The starting design was a 74-residue minibinder with helices and three strands, and it had no reliably predicted position on its target, a bacterial transposase (possibly a single domain of the protein). All structures and effects described here were computed, by comparing predicted interfaces, and none was measured.

Target sequence: MIPVPGGVKVWLATGHTDMRKGFPGLSLMVQETLKRDPMCGHLFVFRGRGGGLIKVIWHDGQGACLFTKKLERGRFIWPSAADGTVVITPGQLGYLLEGIDWRMPQKTWRPTSVG

Starting design: MNKFAKVYEDYLKEKGFNYELLSDDVIRVELSKGEKQNFLIPDSSKFSDEEALKDAKELIKEQKKIIEEYKRRQ

In silico complex, binder last:
């Protein structure tokens, strides 16, 4: 599981991203699209056009980190916007990664043990 | 009508932000000149009116801090 320290923000890129990009390409997108320093320790989340592949990048103080998850079937649930970013909570990220509908208010959202 | 969007819009109008509803679940807010940020608005139709309004207030409280942090960057 991805460790998310306190005070860390999660930036989710809406729409789709070319998943052939590795950390350098995604890092450039953080700088140019999200207007953030990709080395700041915050998490940046991207989804591919097919919707079943996600990448998360961050720096953990020692190095560049990349997390990739590909679903065997189905798609990650994503905000309905063509561009820009959405700030989400670490809890919402956890539900997103588990394939739960993380966009729902707390009533339908249940915390799970994550990493 | 999405009650989360209503609560969020009322807050943004009160604080004088320019904003645009992009879809049923995303609102774009101009936090400073040329700086725009999208925020998630969950679909409230799956909850009773009372539950939706209560949860919307909590969601807005959390996002309000993010908006005010951006405002202080000036």

Each candidate was made from the best design so far, called the reference, and compared with it. Replacements were always in the binder.

The first candidate carried R28Y, in the second strand, and predicted affinity decreased. A long, positively charged side chain became a neutral aromatic one. Neither version settled into a dependable pose, so no contact could account for the difference.

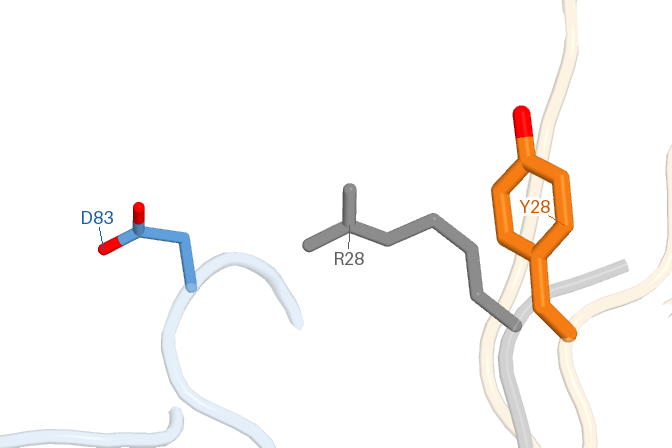
R28Y near target D83, with the old side chain in gray, the new one in orange and the target's residues in blue, as in all the close-ups. These views use one predicted model apiece and draw its polar contacts as dashes; some don't hold up in repeat predictions, and the text doesn't count them.

Pairing L40K in the third strand with F47L in the following loop also lowered predicted affinity. One hydrophobic side chain became charged and another became smaller. With the binder's placement still uncertain, the loss could not be traced to either replacement.

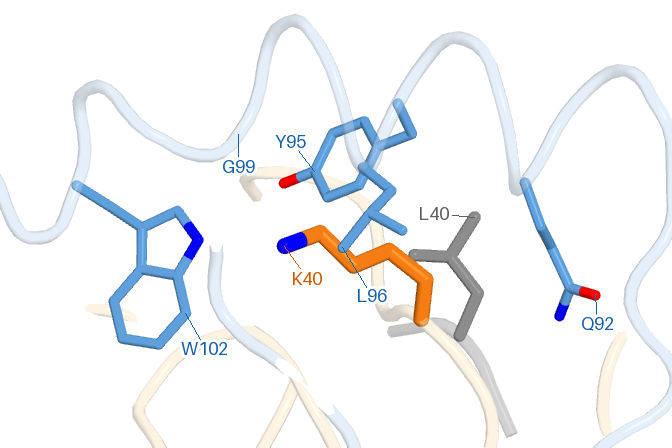
L40K with target Q92, Y95, L96 and W102, the old binder laid onto the new pose.

With Q37W, in the third strand, predicted affinity again decreased. Exchanging a polar amide for a bulky indole left the binder without a convincing pose, and there were no contacts to interpret. The starting design remained the reference.

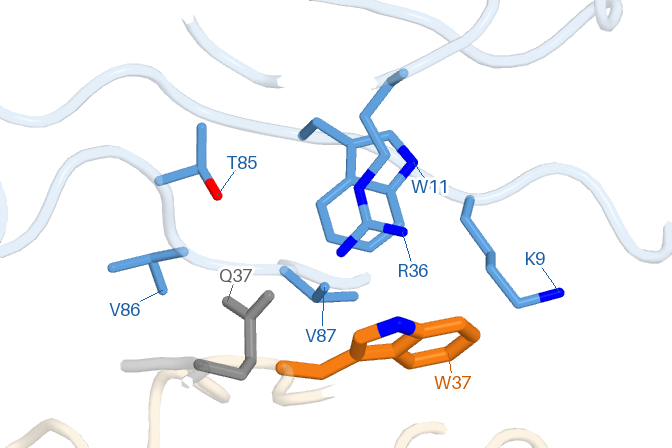
Q37W with target W11, R36, T85 and V87.

E62F and Q63E, neighbors in the second helix, together increased predicted affinity. The binder now took up a defined position. Its F62 lay against target W11, V87 and K9, while its E63 touched W11 and V87, hydrogen-bonded to W11 and formed a salt bridge with target R36.

The chemistry was plausible for both. A phenyl ring can cover a tryptophan, a valine and the hydrocarbon stem of a lysine, and a carboxylate can accept a hydrogen bond from an indole while pairing with an arginine. This comparison could not divide the credit. Both replacements were carried into the new reference.

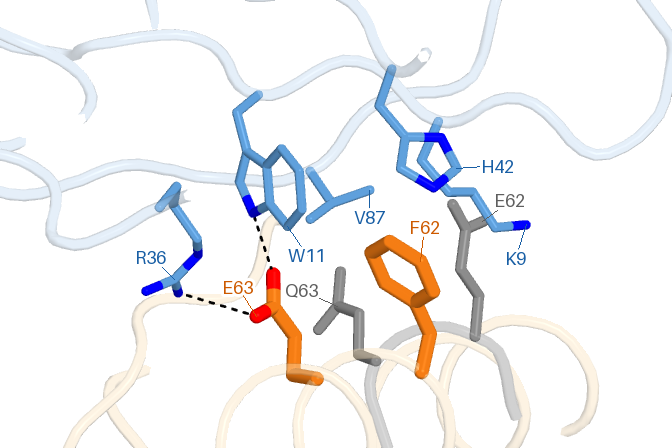
E62F and Q63E with target K9, W11, R36 and V87, the old binder laid onto the new pose.

The next candidate combined V26A in the second strand with I66Y in the second helix, and predicted affinity rose sharply. Binder I66 had rested on target W11 and R36. The tyrosine kept both contacts and added a hydrogen bond to the backbone of target D37, which an aliphatic side chain could not make. Binder V26 had leaned on target A81, whereas the smaller alanine only grazed S80 and A81.

The pose also shifted. Binder L22, D25 and Q37 came to rest on target A81, P79 and V87, respectively. Binder S23 and L40 lost their packing on target S80 and W102, and D25 gave up a salt bridge with target R103. The gain could have come from either replacement or from this resettling, and the candidate became the reference.

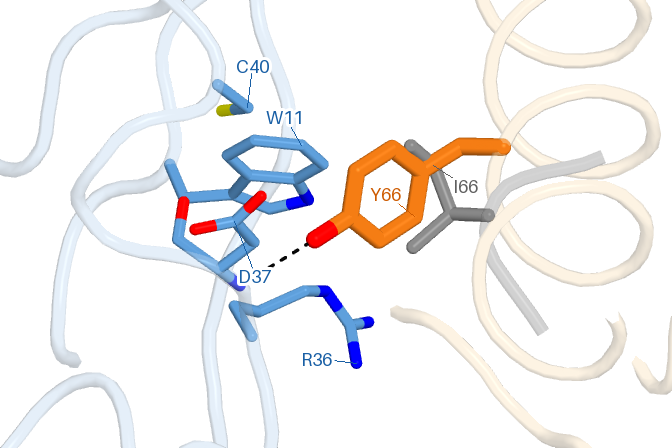
I66Y with target W11, R36, D37 and C40.

N38L in the third strand, made with K46M in the loop after it, caused a large decrease in predicted affinity. Binder N38 had hydrogen-bonded to the backbone of target D83 and T85, touched V86 and made a main-chain hydrogen bond with V87, as paired strands do. Binder K46 had lain against target Y95. The candidate had no dependable pose. Leucine has no side-chain hydrogen-bonding groups, which made N38L a reasonable suspect, though K46M was not ruled out.

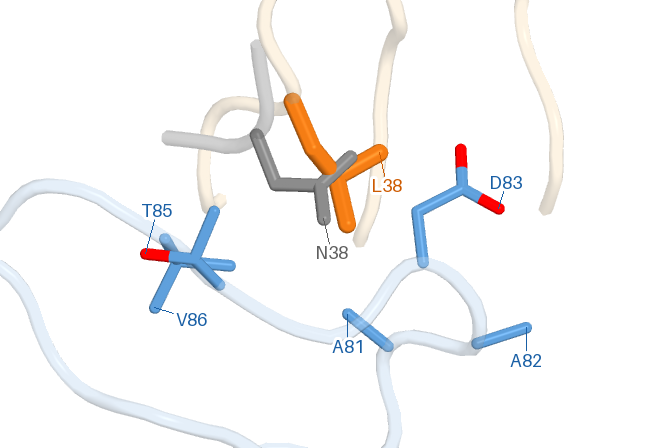
N38L with target D83, T85 and V86.

Predicted affinity fell steeply with L22F, in the first strand. The leucine had touched target A81, the phenylalanine reached both A81 and A82, and binder D25 gained a hydrogen bond to target S80. These contacts did not explain the loss, but they showed that touching more of the target need not improve a design.

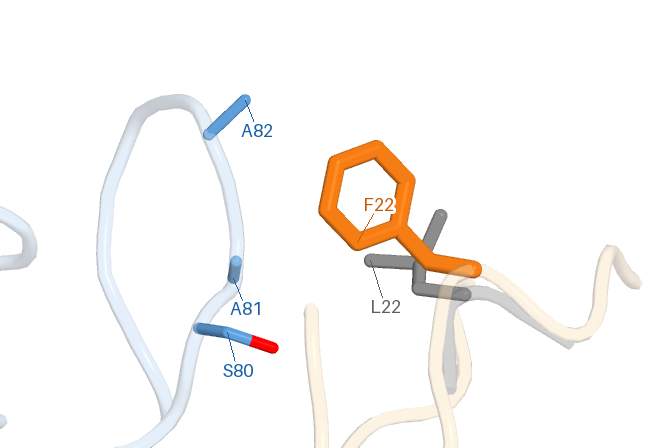
L22F with target S80, A81 and A82.

F62E, which restored the starting residue, brought a large decrease in predicted affinity. In the reference, the ring was surrounded by target K9, W11, H42 and V87; with glutamate, the binder could no longer be placed reliably. As a lone replacement, this showed that the reference depended on F62. The largely nonpolar patch probably needed covering more than target K9 needed a nearby negative charge.

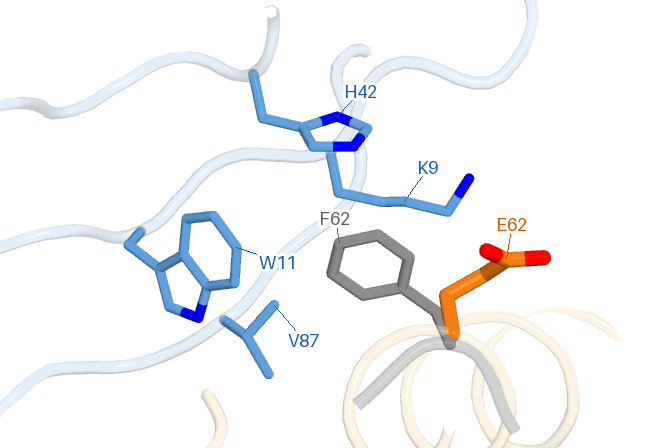
F62E with target K9, W11, H42 and V87, the variant laid onto the earlier design's pose.

A candidate with F47N and F62R likewise had much lower predicted affinity. It removed the loop ring that had lain on target Q92 and Y95 along with the helix ring on the W11 patch, and the pose became uncertain. Together with F62E, this suggested that neither charge suited binder position 62, although F47N may have contributed.

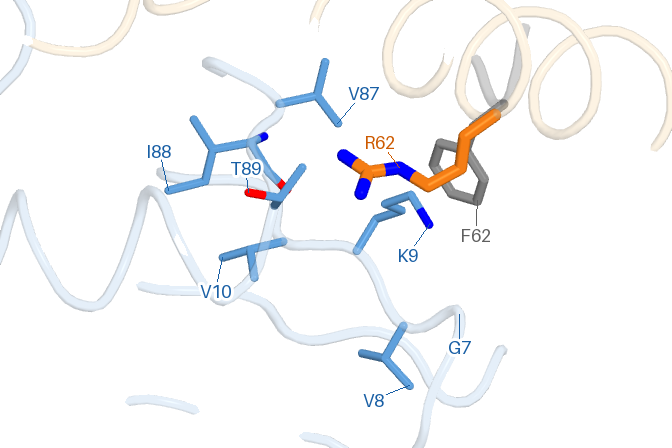
F62R with target K9, V87, I88 and T89, the variant laid onto the earlier design's pose.

L59F and E63L, both in the second helix, greatly decreased predicted affinity. Binder L59 had fitted against target K9, V87, I88 and T89, and binder E63 had held the polar links to target W11 and R36. No reliable pose remained. A ring at 59 may have crowded the target's strand, and leucine at 63 could form neither link, but the two effects were not separated.

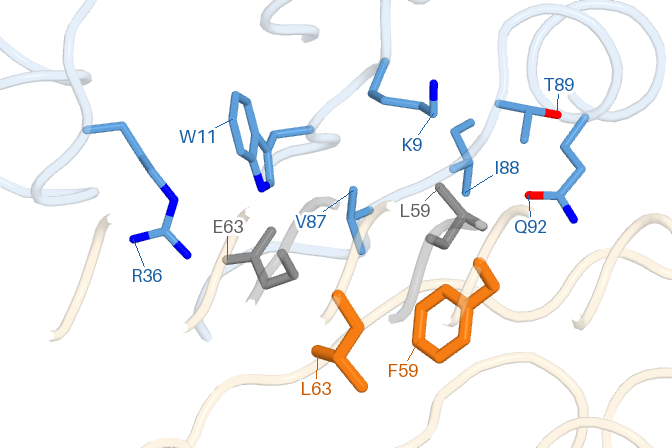
L59F and E63L with target K9, W11, R36, V87 and T89, the variant laid onto the earlier design's pose.

Combining D25L, in the loop between the first two strands, with Y70E in the second helix sent predicted affinity far below that of the reference. Binder D25 had touched target P79 and hydrogen-bonded to the backbone of S80, while binder Y70 had covered target K35, R36 and D37. The candidate lacked a settled pose. Losing that hydrogen bond, losing the ring or bringing a negative charge near target D37 could each have played a part.

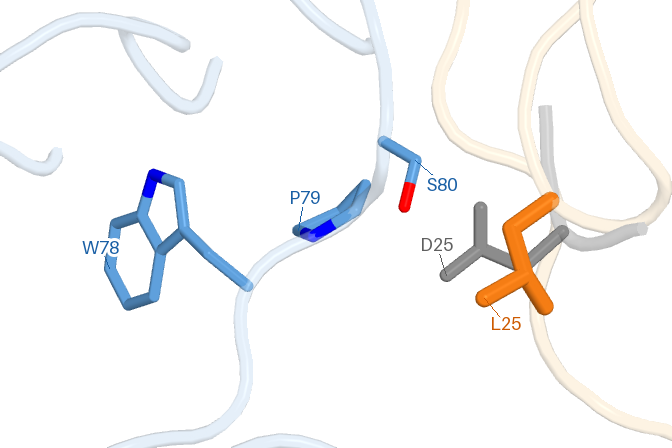
D25L with target W78, P79 and S80, the variant laid onto the earlier design's pose.

For D55E with Y66K, both in the second helix, the decrease in predicted affinity was again large. Binder D55 had touched target T89, and binder Y66 had packed on target W11 and R36 while bonding to the D37 backbone. The binder's position became unclear. Y66K seemed the likelier cause, since it removed a ring and put a positive charge near an arginine, but the milder D55E was not tested alone.

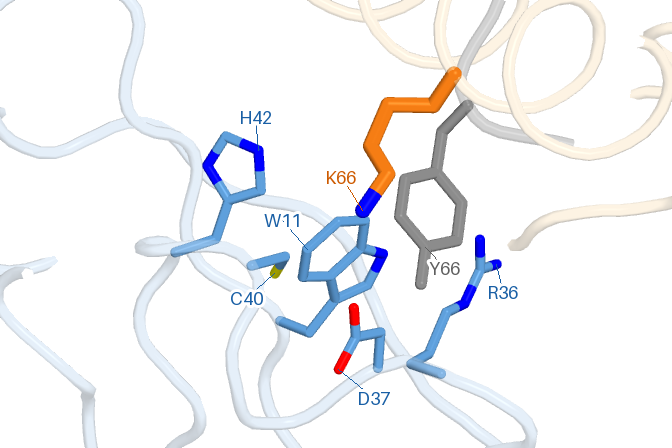
Y66K with target W11, R36 and D37.

E63Y on its own decreased predicted affinity substantially. The glutamate had packed on and hydrogen-bonded to target W11 and paired with target R36; with tyrosine there was no trustworthy pose. Although aromatic residues served at binder positions 62 and 66, this position appeared to need the carboxylate's charge, its smaller size or both, a reading that also fitted E63L.

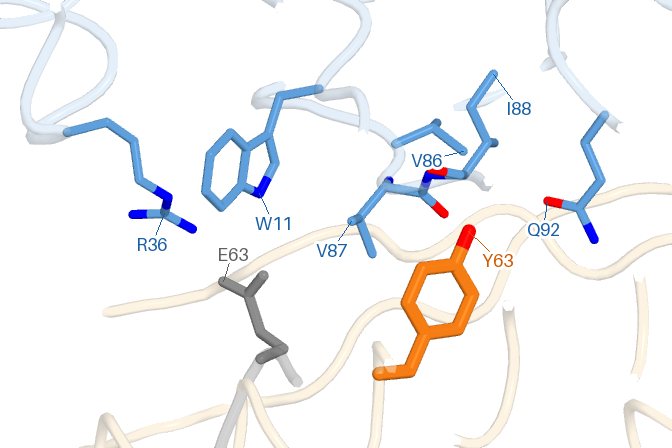
E63Y with target W11, R36 and V87, the variant laid onto the earlier design's pose.

D49E, early in the second helix, increased predicted affinity. Neither residue made steady contact with the target, and the only contact gained was elsewhere, where binder S23 packed on target S80. Glutamate generally suits the body of a helix better than aspartate, so an indirect effect was possible, but the contacts gave no clear explanation. This candidate became the reference.

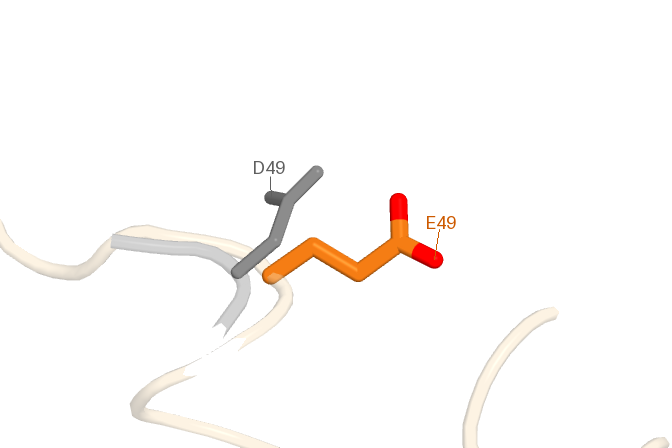
D49E, with no target residue close enough to be drawn.

L22K in the first strand and L40A in the third produced a large drop in predicted affinity. The lysine did not keep the contact that binder L22 had made with target A81. Binder L40 had packed among target P79, I88 and Q92, whereas alanine only brushed V86, V87, I88 and Q92. Binder S23 lost both its packing and its hydrogen bond at target S80, while binder N38 gained a contact with A81. Reduced hydrophobic packing was a likely cause, at either position or both.

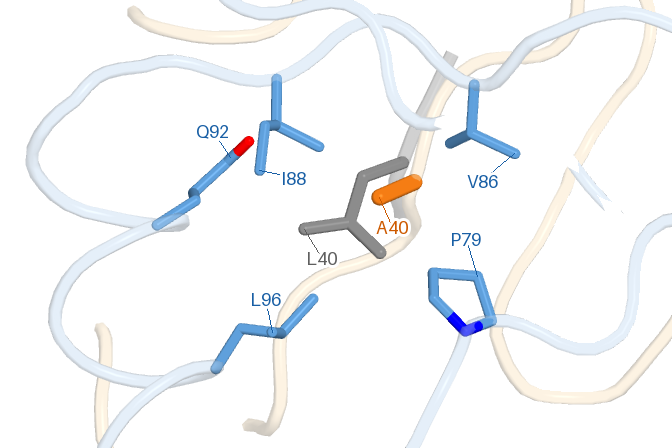
L40A with target P79, V86, I88 and Q92.

Predicted affinity decreased with the loop replacement D25I. Isoleucine still touched target P79 but lacked the aspartate's hydrogen bond to the S80 backbone. Binder S23 also lost its hold on S80, and binder E63 no longer packed on target W11. As with D25L, the result was consistent with this loop needing a polar partner for the target's backbone.

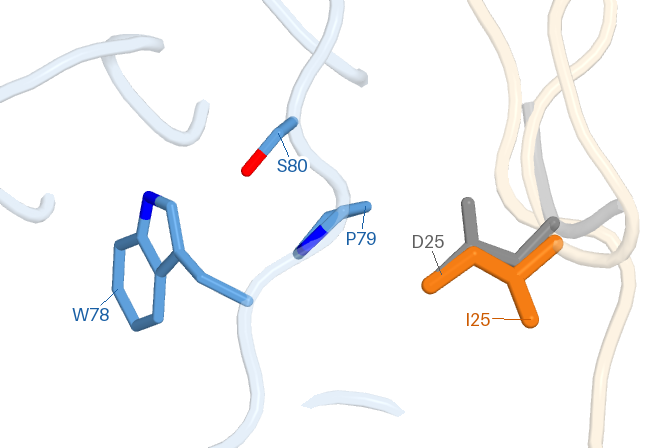
D25I with target W78, P79 and S80.

Q37F in the third strand, together with the loop replacement F47Y, decreased predicted affinity by a wide margin. Phenylalanine at 37 kept the packing on target V87 but lost the glutamine's hydrogen bonds to target R36 and to both the side chain and backbone of T85. Tyrosine at 47 stayed on target Y95 but lost Q92. The missing hydrogen bonds offered a plausible reason, without clearing F47Y.

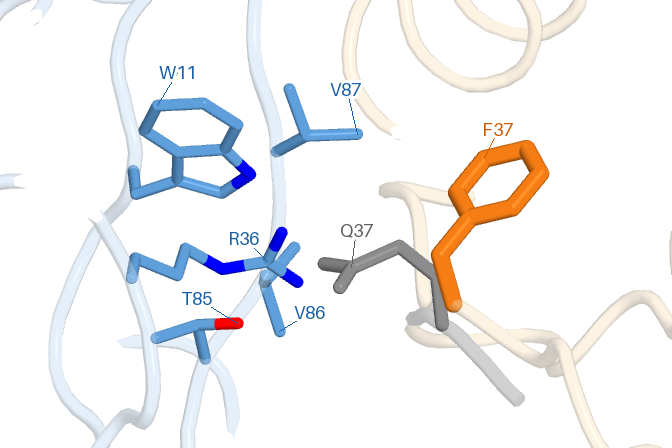
Q37F with target W11, R36, T85 and V87.

When F62E was joined by Y66E, predicted affinity was far lower. Both helix rings that had lain on target W11 became carboxylates, and no dependable pose survived. The nearby positive charges of target K9 and R36 apparently could not compensate. Since F62E alone had already caused a large loss, this said little about binder position 66.

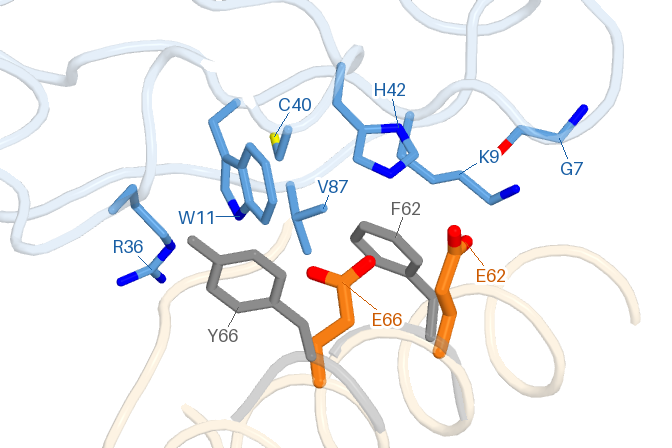
F62E and Y66E with target K9, W11, R36 and H42, the variant laid onto the earlier design's pose.

L22I in the first strand and L59A in the second helix led to a large decrease in predicted affinity. Isoleucine kept the contact with target A81, but alanine at 59 only skimmed target V87 and no longer reached K9, I88 or T89. Binder N38 lost its main-chain hydrogen bond with V87, and binder S23 lost its bond to the target S80 backbone. Binder L40 lost target Q92 and gained W102. A gap at 59 may have loosened the strand pairing, though L22I could also have mattered, given the loss seen with L22F.

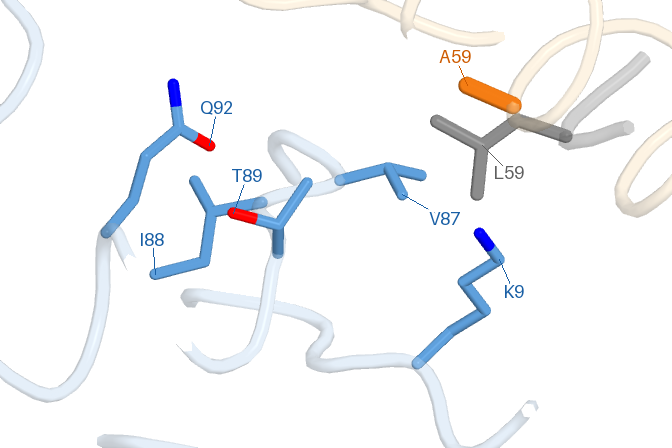
L59A with target K9, V87, I88 and T89.

The best design overall was the reference established by D49E, which carried V26A, D49E, E62F, Q63E and I66Y. Its predicted affinity was far higher than that of the starting design, and its interface was modelled with confidence.

Final design: MNKFAKVYEDYLKEKGFNYELLSDDAIRVELSKGEKQNFLIPDSSKFSEEEALKDAKELIKFEKKYIEEYKRRQ

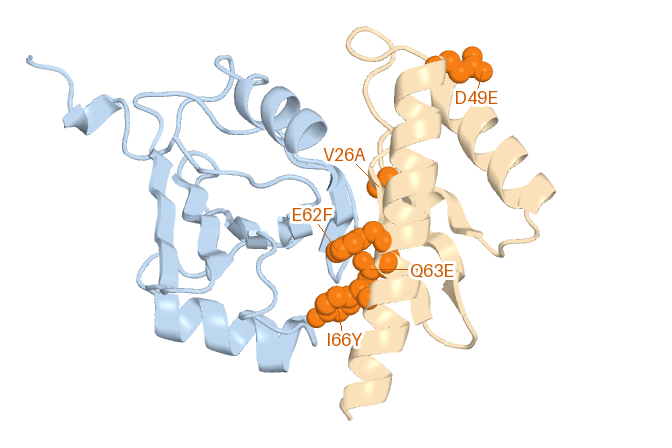
The whole final complex, with the target in pale blue, the binder in pale orange and the side chains that differ from the start as orange spheres.

Taken together, the predictions favored a binder that laid a helix across target W11 and V87 and paired a strand with the target's strand around T85 to V87. On the binder's helix, the firmest evidence was for phenylalanine at 62, covering the nonpolar patch, and glutamate at 63, linking target W11 and R36. Paired replacements also supported a medium-sized hydrophobic residue at 59 and tyrosine at 66, with its ring for packing and hydroxyl for hydrogen bonding. Binder Y70 extended this face over target K35 and R36. Salt bridges from binder R28, E58 and R73 to target D83, K9 and D37, respectively, completed the modelled interface, though their individual value was not established.

Away from the helix, the predictions favored polar binder residues facing the target's backbone: amides at 37 and 38 near target T85, and aspartate at 25 near target S80. They favored leucine at binder positions 22 and 40 and phenylalanine at 47, although the evidence for 37, 38, 40 and 47 came from paired replacements or uncertain poses. The changes they argued against were a charge at 62, shrinking the leucines at 40 and 59, a ring at 22 or 63, and trading hydrogen-bonding side chains for hydrophobic bulk.